What makes a nanobody bind the helical face of the Saprospira grandis colicin D immunity protein domain

An aspartate sits on the helical face of this target with leucines for neighbors and more acids close by. A binder there has to satisfy charge and grease at once. The target is a colicin D immunity protein domain-containing protein from Saprospira grandis, and the binder is a nanobody. Everything below about structure or binding was computed; nothing was measured at the bench.

Target sequence: MLKKIATDINRLADMIWGEDYYDETEIDEFATAIDVDLGLYQLDSRKRYDPELEELRLKFIKILADWESIR
Starting nanobody: QVQLQESGGGLVQAGGSLRLSCAASGNTSIISATGWYRQAPGKEREFVAGIAGDKTKYADSVKGRFTISRDNAKNTVYLQMNSLKPEDTAVYYCAALIRYYFVEYWGQGTQVTVSS

Backbone model:
Amino acid sequence: MLKKIATDINRLADMIWGEDYYDETEIDEFATAIDVDLGLYQLDSRKRYDPELEELRLKFIKILADWESIR
Amino acid sequence: QVQLQESGGGLVQAGGSLRLSCAASGNTSIISATGWYRQAPGKEREFVAGIAGDKTKYADSVKGRFTISRDNAKNTVYLQMNSLKPEDTAVYYCAALIRYYFVEYWGQGTQVTVSS
Repeated sequence: MLKKIATDINRLADMIWGEDYYDETEIDEFATAIDVDLGLYQLDSRKRYDPELEELRLKFIKILADWESIR
Repeated sequence: QVQLQESGGGLVQAGGSLRLSCAASGNTSIISATGWYRQAPGKEREFVAGIAGDKTKYADSVKGRFTISRDNAKNTVYLQMNSLKPEDTAVYYCAALIRYYFVEYWGQGTQVTVSS
């Protein structure tokens, strides 16, 4: 579960800063898919306070903040 | 700011059904995920069911008996509870997670009591 989310977060960064072009809609839709997966993971009480989840959430937020600053 | 209000709890005989509602108000467009939890006296709160986007998730103890759904026009998330058992007796809470930052908002709870 978290391995897939980590992979998707890295792919989001590549969509924004990588060699291939993606428009804002494509980036927004992919970011939304990551948000959905993170949300479902956090709703499960056994995983809500996971330090690995916190690390991924902070990375995701930073990527989104950086993207907002250039768009 | 988001406010959540649960309703639909009550007393029901084992084998019966109830539908809980979690009505959201305020800035509801920023809600990304909604979950149902329950807490019996003397026990820890436990996850029951969750919905985010088109995806749902259920605790093993309720799979096949409970269904979570959402009506976006009414900003309401439902928990349909069928084949109820005495062990489902608890206060049921809904919680909403805010998109991207996952700040949590909680309702006040609704009592469900299943008699044998």

Numbers simply count along each chain as shown, not by an antibody numbering scheme. That aspartate is the target's Asp35. In the starting model, binder Ser32 (CDR1) hydrogen-bonded to it, and so did the backbone of binder Tyr100 (CDR3). In CDR2, Ala52 and Lys55 packed on target Val36 and Leu40, with Lys55 also in a salt bridge with Asp37, while Lys57 paired with Asp44. CDR3 residues Leu97 and Phe102 covered target Gly39 and Gln42, and Tyr101 lay on Ile61. Each round below was compared with the reference, meaning the best design so far.

1. Against the target, Ala52→Val + Lys55→Tyr was predicted to make for a far worse binder. Both positions are in CDR2, where Ala52 and Lys55 shared target Val36 and Leu40 and Lys55 held Asp37. With the pair in place, no well-defined binding arrangement emerged. Tyrosine can't replace lysine's positive charge opposite Asp37, which may have contributed, but the two mutations weren't separated. The reference stayed as it was.

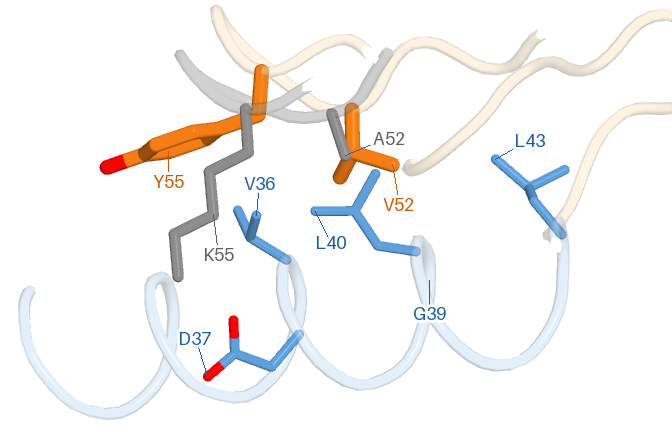
Close-up of Ala52→Val + Lys55→Tyr, with the old side chains in gray, the new ones in orange and target residues Val36, Asp37, Gly39, Leu40 and Leu43 in blue. Each close-up shows one of several predicted models, with close polar atoms joined by dashes; the description keeps to bonds found in a majority of the models.

2. Predicted binding to the target, given Gly53→Arg + Tyr101→Arg, rose. In CDR2, Gly53 had only grazed target Val36; Arg53 formed a salt bridge with Glu29 and packed on Thr32 and Val36. In CDR3, position 101 went from packing on Ile61 to a light touch. Nearby, Tyr100 gained a hydrogen bond to Asp28. The new charge pair with Glu29 is a plausible reason, though the mutations came together. Both were carried forward into the new reference.

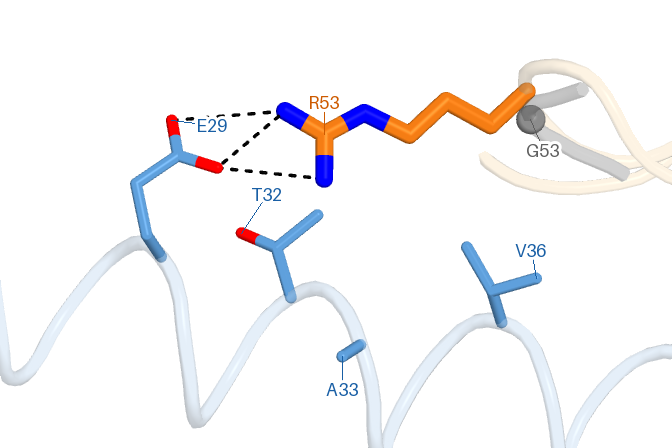
Close-up of Gly53→Arg with target residues Glu29, Thr32, Ala33 and Val36.

3. Benchmarked against the reference, the Gly50→His + Tyr100→Asp variant ranked far lower for predicted binding. Gly50, at the edge of CDR2, only brushed target Leu40 and Leu43. Tyr100 did much more: it packed on Ala31, Asp35, Phe60 and Leu64 and hydrogen-bonded to Asp28 and Thr32. The variant gave no dependable binding arrangement. Aspartate lacks the aromatic ring and adds negative charge beside target acids, a likely problem, but His50 may share the blame. Neither mutation was kept.

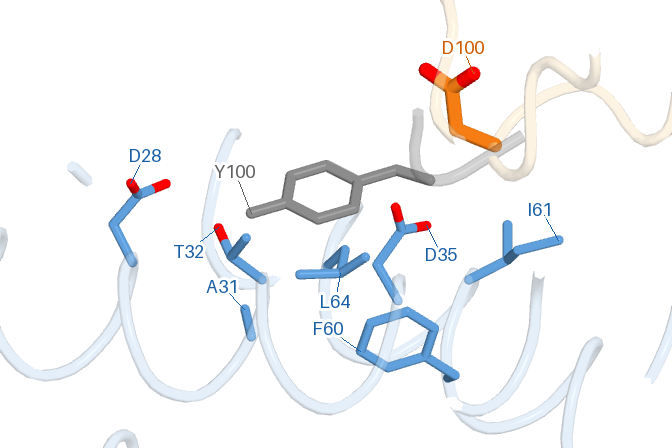
Close-up of Tyr100→Asp, laid onto the earlier design's pose, with target residues Asp28, Ala31, Thr32, Asp35, Phe60, Ile61 and Leu64.

4. For Leu97→Asn, the model expected binding to fall sharply. Leu97, in CDR3, packed on target Gly39, Gln42 and Leu43. With asparagine there, the prediction no longer settled on a way of binding. As this was a single mutation, the loss belongs to it. The probable reason is polarity: asparagine is a poor match for a spot lined partly by leucine. Leu97 stayed in the reference.

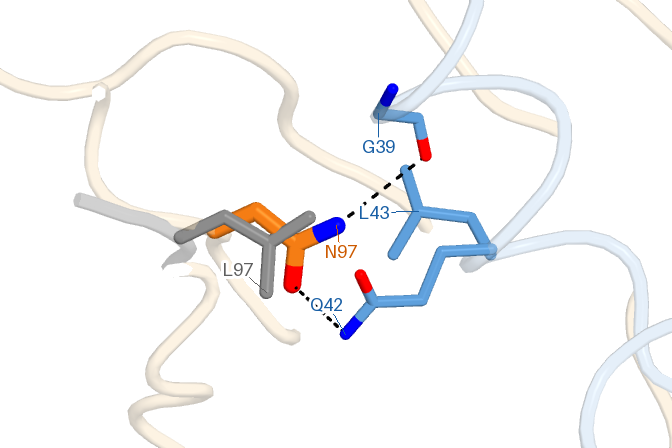
Close-up of Leu97→Asn with target residues Gly39, Gln42 and Leu43.

5. Swap in Ile51→Arg + Phe102→Trp and the binder ended up much weaker, by prediction. Ile51, in CDR2, made only slight contact with target Leu40. Phe102, in CDR3, packed on Asp35, Leu38, Gly39, Gln42, Arg57, Phe60 and Ile61, and its backbone hydrogen-bonded to Gln42. The predicted complex lost its definition with the pair. Both new side chains are larger than the old ones, so crowding is possible, but nothing shows which one mattered. The reference was unchanged.

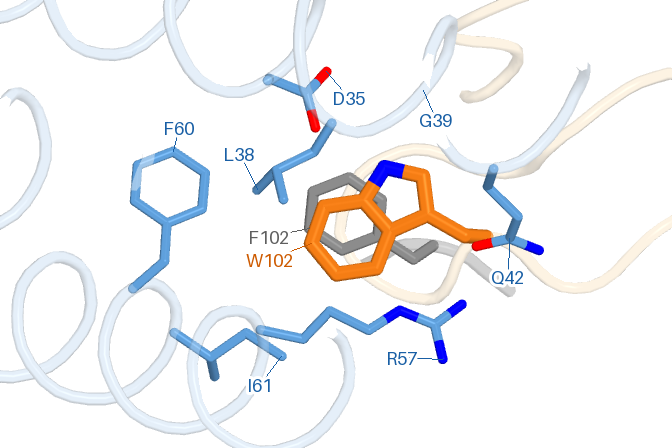
Close-up of Phe102→Trp with target residues Asp35, Leu38, Gly39, Gln42, Arg57, Phe60 and Ile61.

6. Against the target, Ala52→Ile + Phe102→Ser was predicted to make for a worse binder. Ile52 still packed on target Val36 and Leu40. Ser102 kept only a light touch on Arg57, without the backbone hydrogen bond to Gln42. Elsewhere, the Ser32–Asp35 hydrogen bond and the Lys55–Asp37 salt bridge disappeared, and Arg53 switched from Glu29 to Asp35. The lost polar links may explain the drop, but the two mutations can't be told apart. Neither went forward.

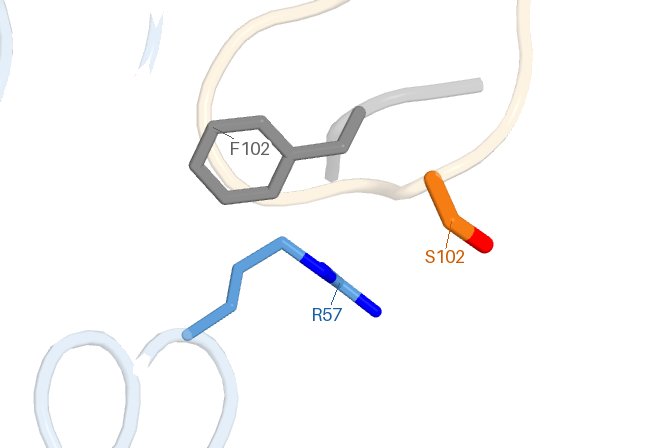
Close-up of Phe102→Ser, with the old binder laid onto the new pose, and target residue Arg57.

7. Predicted binding to the target, given Ala52→Met, dropped by a wide margin. This was a single mutation in CDR2, where Ala52 packed on target Val36 and Leu40. Methionine is also hydrophobic, yet no reliable arrangement came out of the prediction. Since the greasy character was kept, size is the likelier trouble: methionine is much longer than alanine. Ala52 stayed.

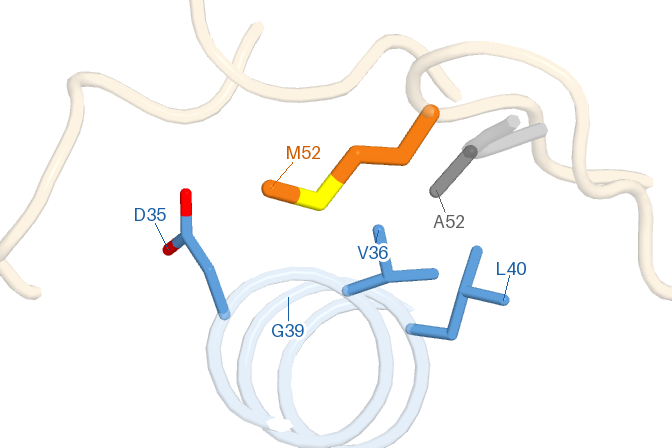
Close-up of Ala52→Met with target residues Asp35, Val36, Gly39 and Leu40.

8. Benchmarked against the reference, the Lys57→Leu + Phe102→Pro variant ranked lower for predicted binding. In CDR2, Leu57 still packed on target Asp44 but gave up lysine's salt bridge with it. In CDR3, Pro102 only skimmed Arg57 and Ile61, and the backbone hydrogen bond to Gln42 was gone. The hydrogen bonds from Ser32 to Asp35 and from Tyr100 to Asp28 went too. Losing so many polar links at once is a reasonable explanation, with no way to divide it between the two mutations. The reference kept Lys57 and Phe102.

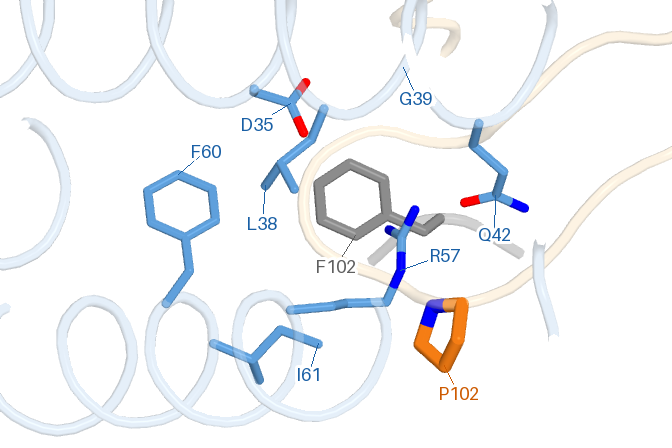
Close-up of Phe102→Pro with target residues Asp35, Leu38, Gly39, Gln42, Arg57, Phe60 and Ile61.

9. For Phe102→Gly, the model expected binding to rise. Glycine gave up all the packing of the phenylalanine ring but kept the backbone hydrogen bond to target Gln42. Around it, Ala33 packed on Gly39, the Tyr100 backbone hydrogen-bonded to Arg57, and Arg101 now packed on Ile61. Tyr100 lost its hydrogen bond to Asp28. My inference is that the large ring wasn't needed here and that its neighbors settled better without it. Gly102 joined the reference.

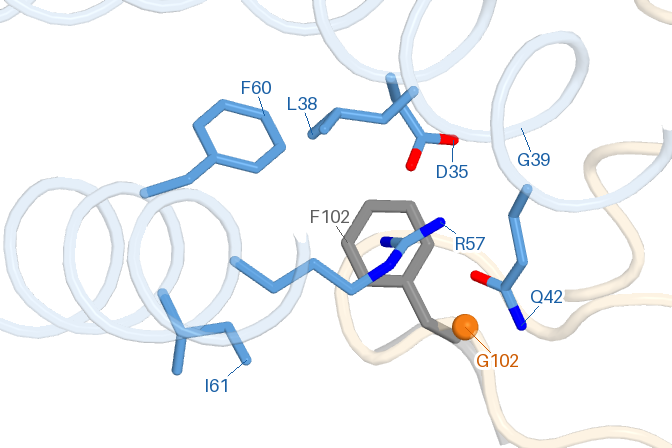
Close-up of Phe102→Gly with target residues Asp35, Leu38, Gly39, Gln42, Arg57, Phe60 and Ile61.

10. Swap in Tyr100→Trp and the binder ended up binding about like the reference, by prediction. Tyr100 packed on target Asp35, Phe60 and Leu64, with backbone hydrogen bonds to Asp35 and Arg57. Trp100 kept all of that and added packing on Ala31 and Thr32. Both side chains are aromatic, which probably explains why one could stand in for the other. The extra contacts brought no clear predicted gain, and the reference kept Tyr100.

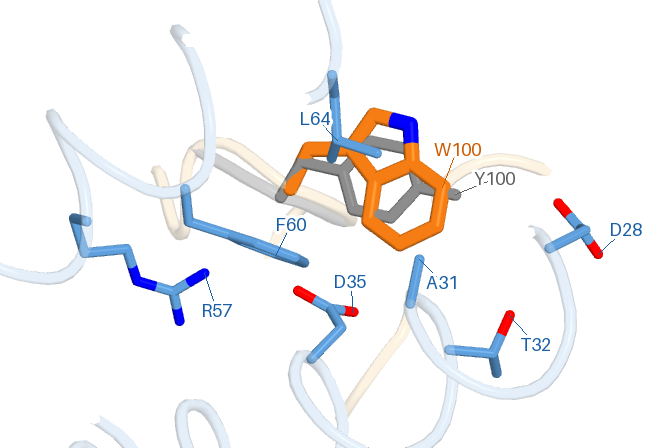
Close-up of Tyr100→Trp with target residues Asp28, Ala31, Thr32, Asp35, Arg57, Phe60 and Leu64.

11. Against the target, Leu97→Asp was predicted to make for a far worse binder. Leu97 was still packing on target Gly39, Gln42 and Leu43, and aspartate left the model without a settled arrangement. It was the only mutation, so the effect is its own. A charged side chain is a poor partner for Leu43, the same sort of mismatch suggested for asparagine at this position. Leu97 remained.

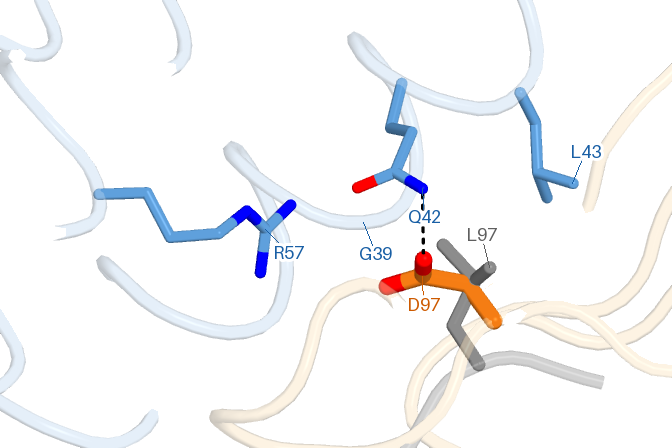
Close-up of Leu97→Asp with target residues Gly39, Gln42, Leu43 and Arg57.

12. Predicted binding to the target, given Arg101→Trp, stayed about level. In CDR3, Arg101 packed on target Ile61, and Trp101 did the same. No other contact change stood out. With Ile61 covered either way, it's reasonable that the prediction barely moved. The reference kept Arg101.

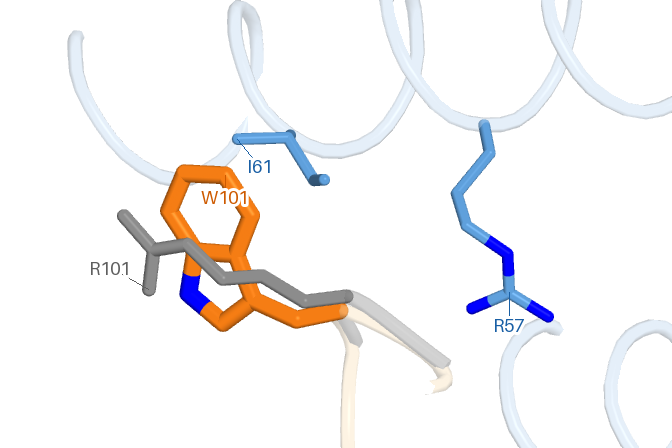
Close-up of Arg101→Trp with target residues Arg57 and Ile61.

13. Benchmarked against the reference, the Thr34→Phe + Gly35→Phe variant ranked far lower for predicted binding. Both CDR1 residues had made only marginal contact with target Leu43. Phe34 found no lasting contact, while Phe35 packed on Val36, Leu40 and Leu43. The binder shifted on the target: Tyr37 lost its hydrogen bond to the backbone of Leu43, and Ala33 came off Gly39. Two bulky rings replacing smaller side chains probably forced the shift, though their shares are unknown. Neither was adopted.

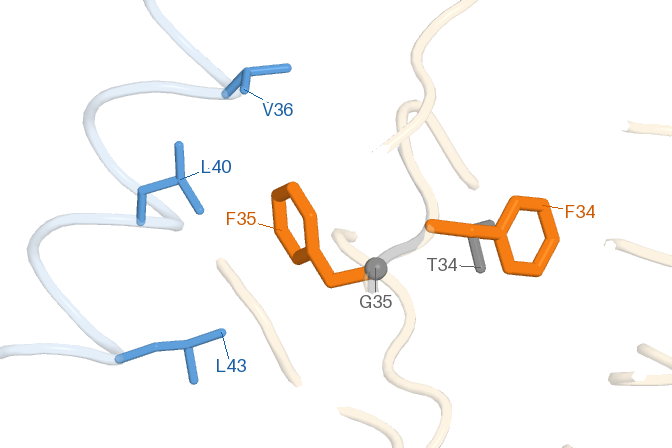
Close-up of Thr34→Phe + Gly35→Phe, with the old binder laid onto the new pose, and target residues Val36, Leu40 and Leu43.

14. For Ala52→Leu + Leu97→Val, the model expected binding to fall steeply. Ala52 packed on target Val36 and Leu40 from CDR2, and Leu97 on Gly39, Gln42 and Leu43 from CDR3. All four side chains involved are hydrophobic, yet the predicted complex fell apart. Size is the obvious suspect, with one side chain grown and the other trimmed, but the pair doesn't show which change did the damage. The reference kept Ala52 and Leu97.

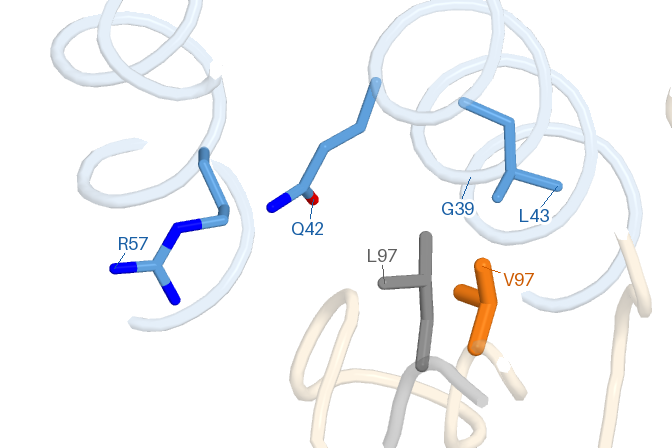
Close-up of Leu97→Val with target residues Gly39, Gln42, Leu43 and Arg57.

15. Swap in Ser32→Leu + Tyr100→Glu and the binder ended up weaker, by prediction. Leu32 packed on target Asp35 but lost serine's hydrogen bond to it. Glu100 barely reached Arg57 and Ile61, giving up the packing on Asp35, Phe60 and Leu64. The hydrogen bonds of Gly102 and Glu104 to Gln42 also went, while binder Arg99 gained a salt bridge with Asp35. Replacing an aromatic ring with a negative charge on this acidic surface likely hurt, but Leu32 can't be cleared. Both were dropped.

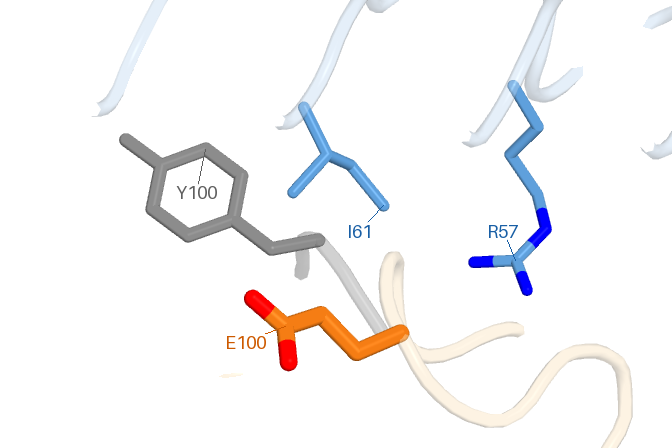
Close-up of Tyr100→Glu, with the old binder laid onto the new pose, and target residues Arg57 and Ile61.

16. Against the target, Lys57→Asp was predicted to make for a binder about equal to the reference. Lys57, in CDR2, packed on target Asp44 and formed a salt bridge with it. Asp57 put a like charge near Asp44 instead, which would normally be expected to hurt. The contacts don't explain why it didn't; perhaps this salt bridge contributed little. The reference kept Lys57.

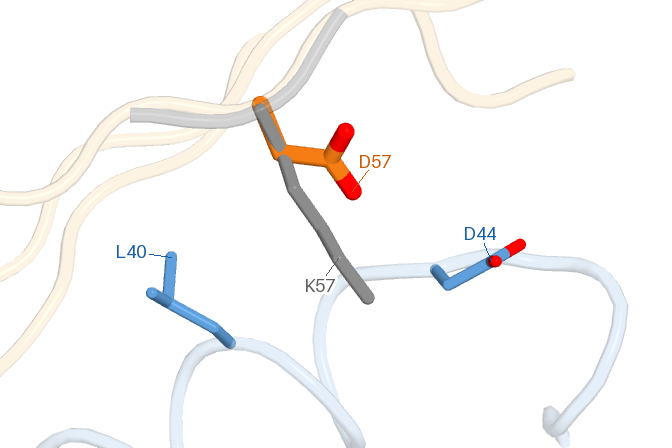
Close-up of Lys57→Asp with target residues Leu40 and Asp44.

17. Predicted binding to the target, given Gly102→Ser, dropped heavily. Ser102 kept the backbone hydrogen bond to target Gln42, so that bond alone wasn't enough. The changes were around it: Ser32 lost its hydrogen bond to Asp35, the Tyr100 backbone lost Arg57, and Arg101 came off Ile61, though its backbone now bonded to Arg57. Even serine's small side chain may be too much for this spot in CDR3. Gly102 stayed.

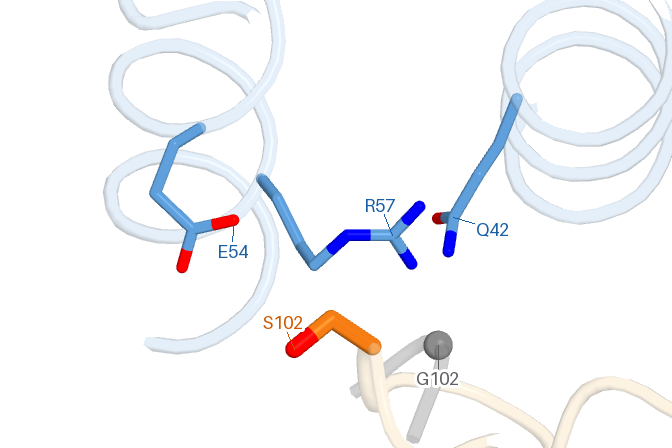
Close-up of Gly102→Ser with target residues Gln42, Glu54 and Arg57.

18. Benchmarked against the reference, the Arg101→Thr variant ranked higher for predicted binding. Thr101 packed on target Ile61, just as Arg101 had, and no other contact change stood out. The contacts therefore don't account for the gain. One possibility is that a short, uncharged side chain suits Ile61 better than a long, charged one. Thr101 was carried forward.

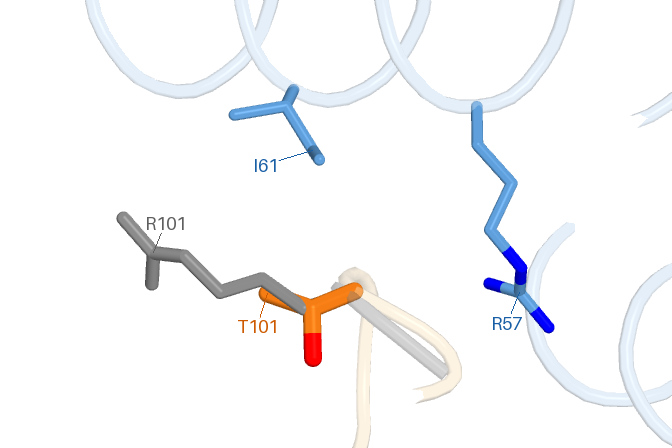
Close-up of Arg101→Thr with target residues Arg57 and Ile61.

That last variant was the best overall. It differs from the start by Gly53→Arg, Tyr101→Thr and Phe102→Gly, and was predicted to bind far better, with a confidently modelled interface.

Final nanobody: QVQLQESGGGLVQAGGSLRLSCAASGNTSIISATGWYRQAPGKEREFVAGIARDKTKYADSVKGRFTISRDNAKNTVYLQMNSLKPEDTAVYYCAALIRYTGVEYWGQGTQVTVSS

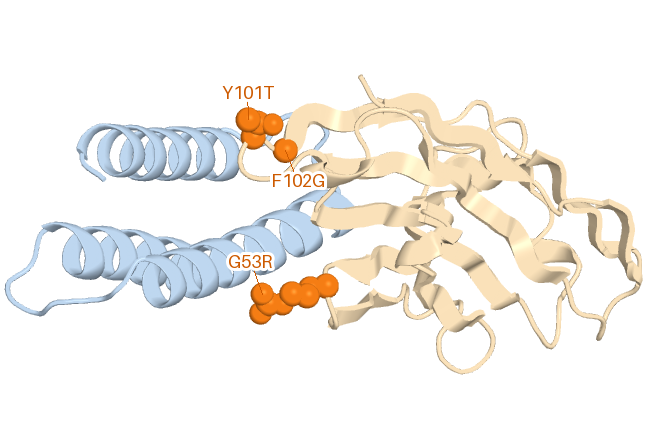
The whole final complex, with the target in pale blue, the binder in pale orange and the side chains that differ from the start as orange spheres.

What this target wants from a binder, as far as the predictions go, is a small, well-fitted hydrophobic core ringed by polar and charged partners for its acids. Position 97 carries much of that core: it favors leucine over target Gly39, Gln42 and Leu43, and asparagine or aspartate alone was enough to undo the complex. Position 52 favors alanine against Val36 and Leu40. Methionine alone failed there, and valine, isoleucine and leucine all lost ground in pairs.

Position 100 favors an aromatic side chain near Asp35, Phe60 and Leu64. Tyrosine and tryptophan were about equal, while both acids appeared in losing pairs. Position 102 favors glycine, with its backbone bonded to Gln42; serine alone was far worse, and phenylalanine was outranked. Position 101 is more forgiving over Ile61: arginine and tryptophan tied, and threonine came out ahead.

For the acids, Arg53 opposite Glu29 looks useful, though it arrived alongside another mutation. Lys55 opposite Asp37 and Ser32 opposite Asp35 are worth keeping, but neither was tested alone. Lys57 matters less than its salt bridge suggests, since aspartate did about as well.

The predictions favor avoiding polar or charged replacements at 97, longer side chains at 52 and any side chain at 102. They also advise caution with acids at 100 and with bulky rings at 34 and 35, where the evidence comes only from pairs.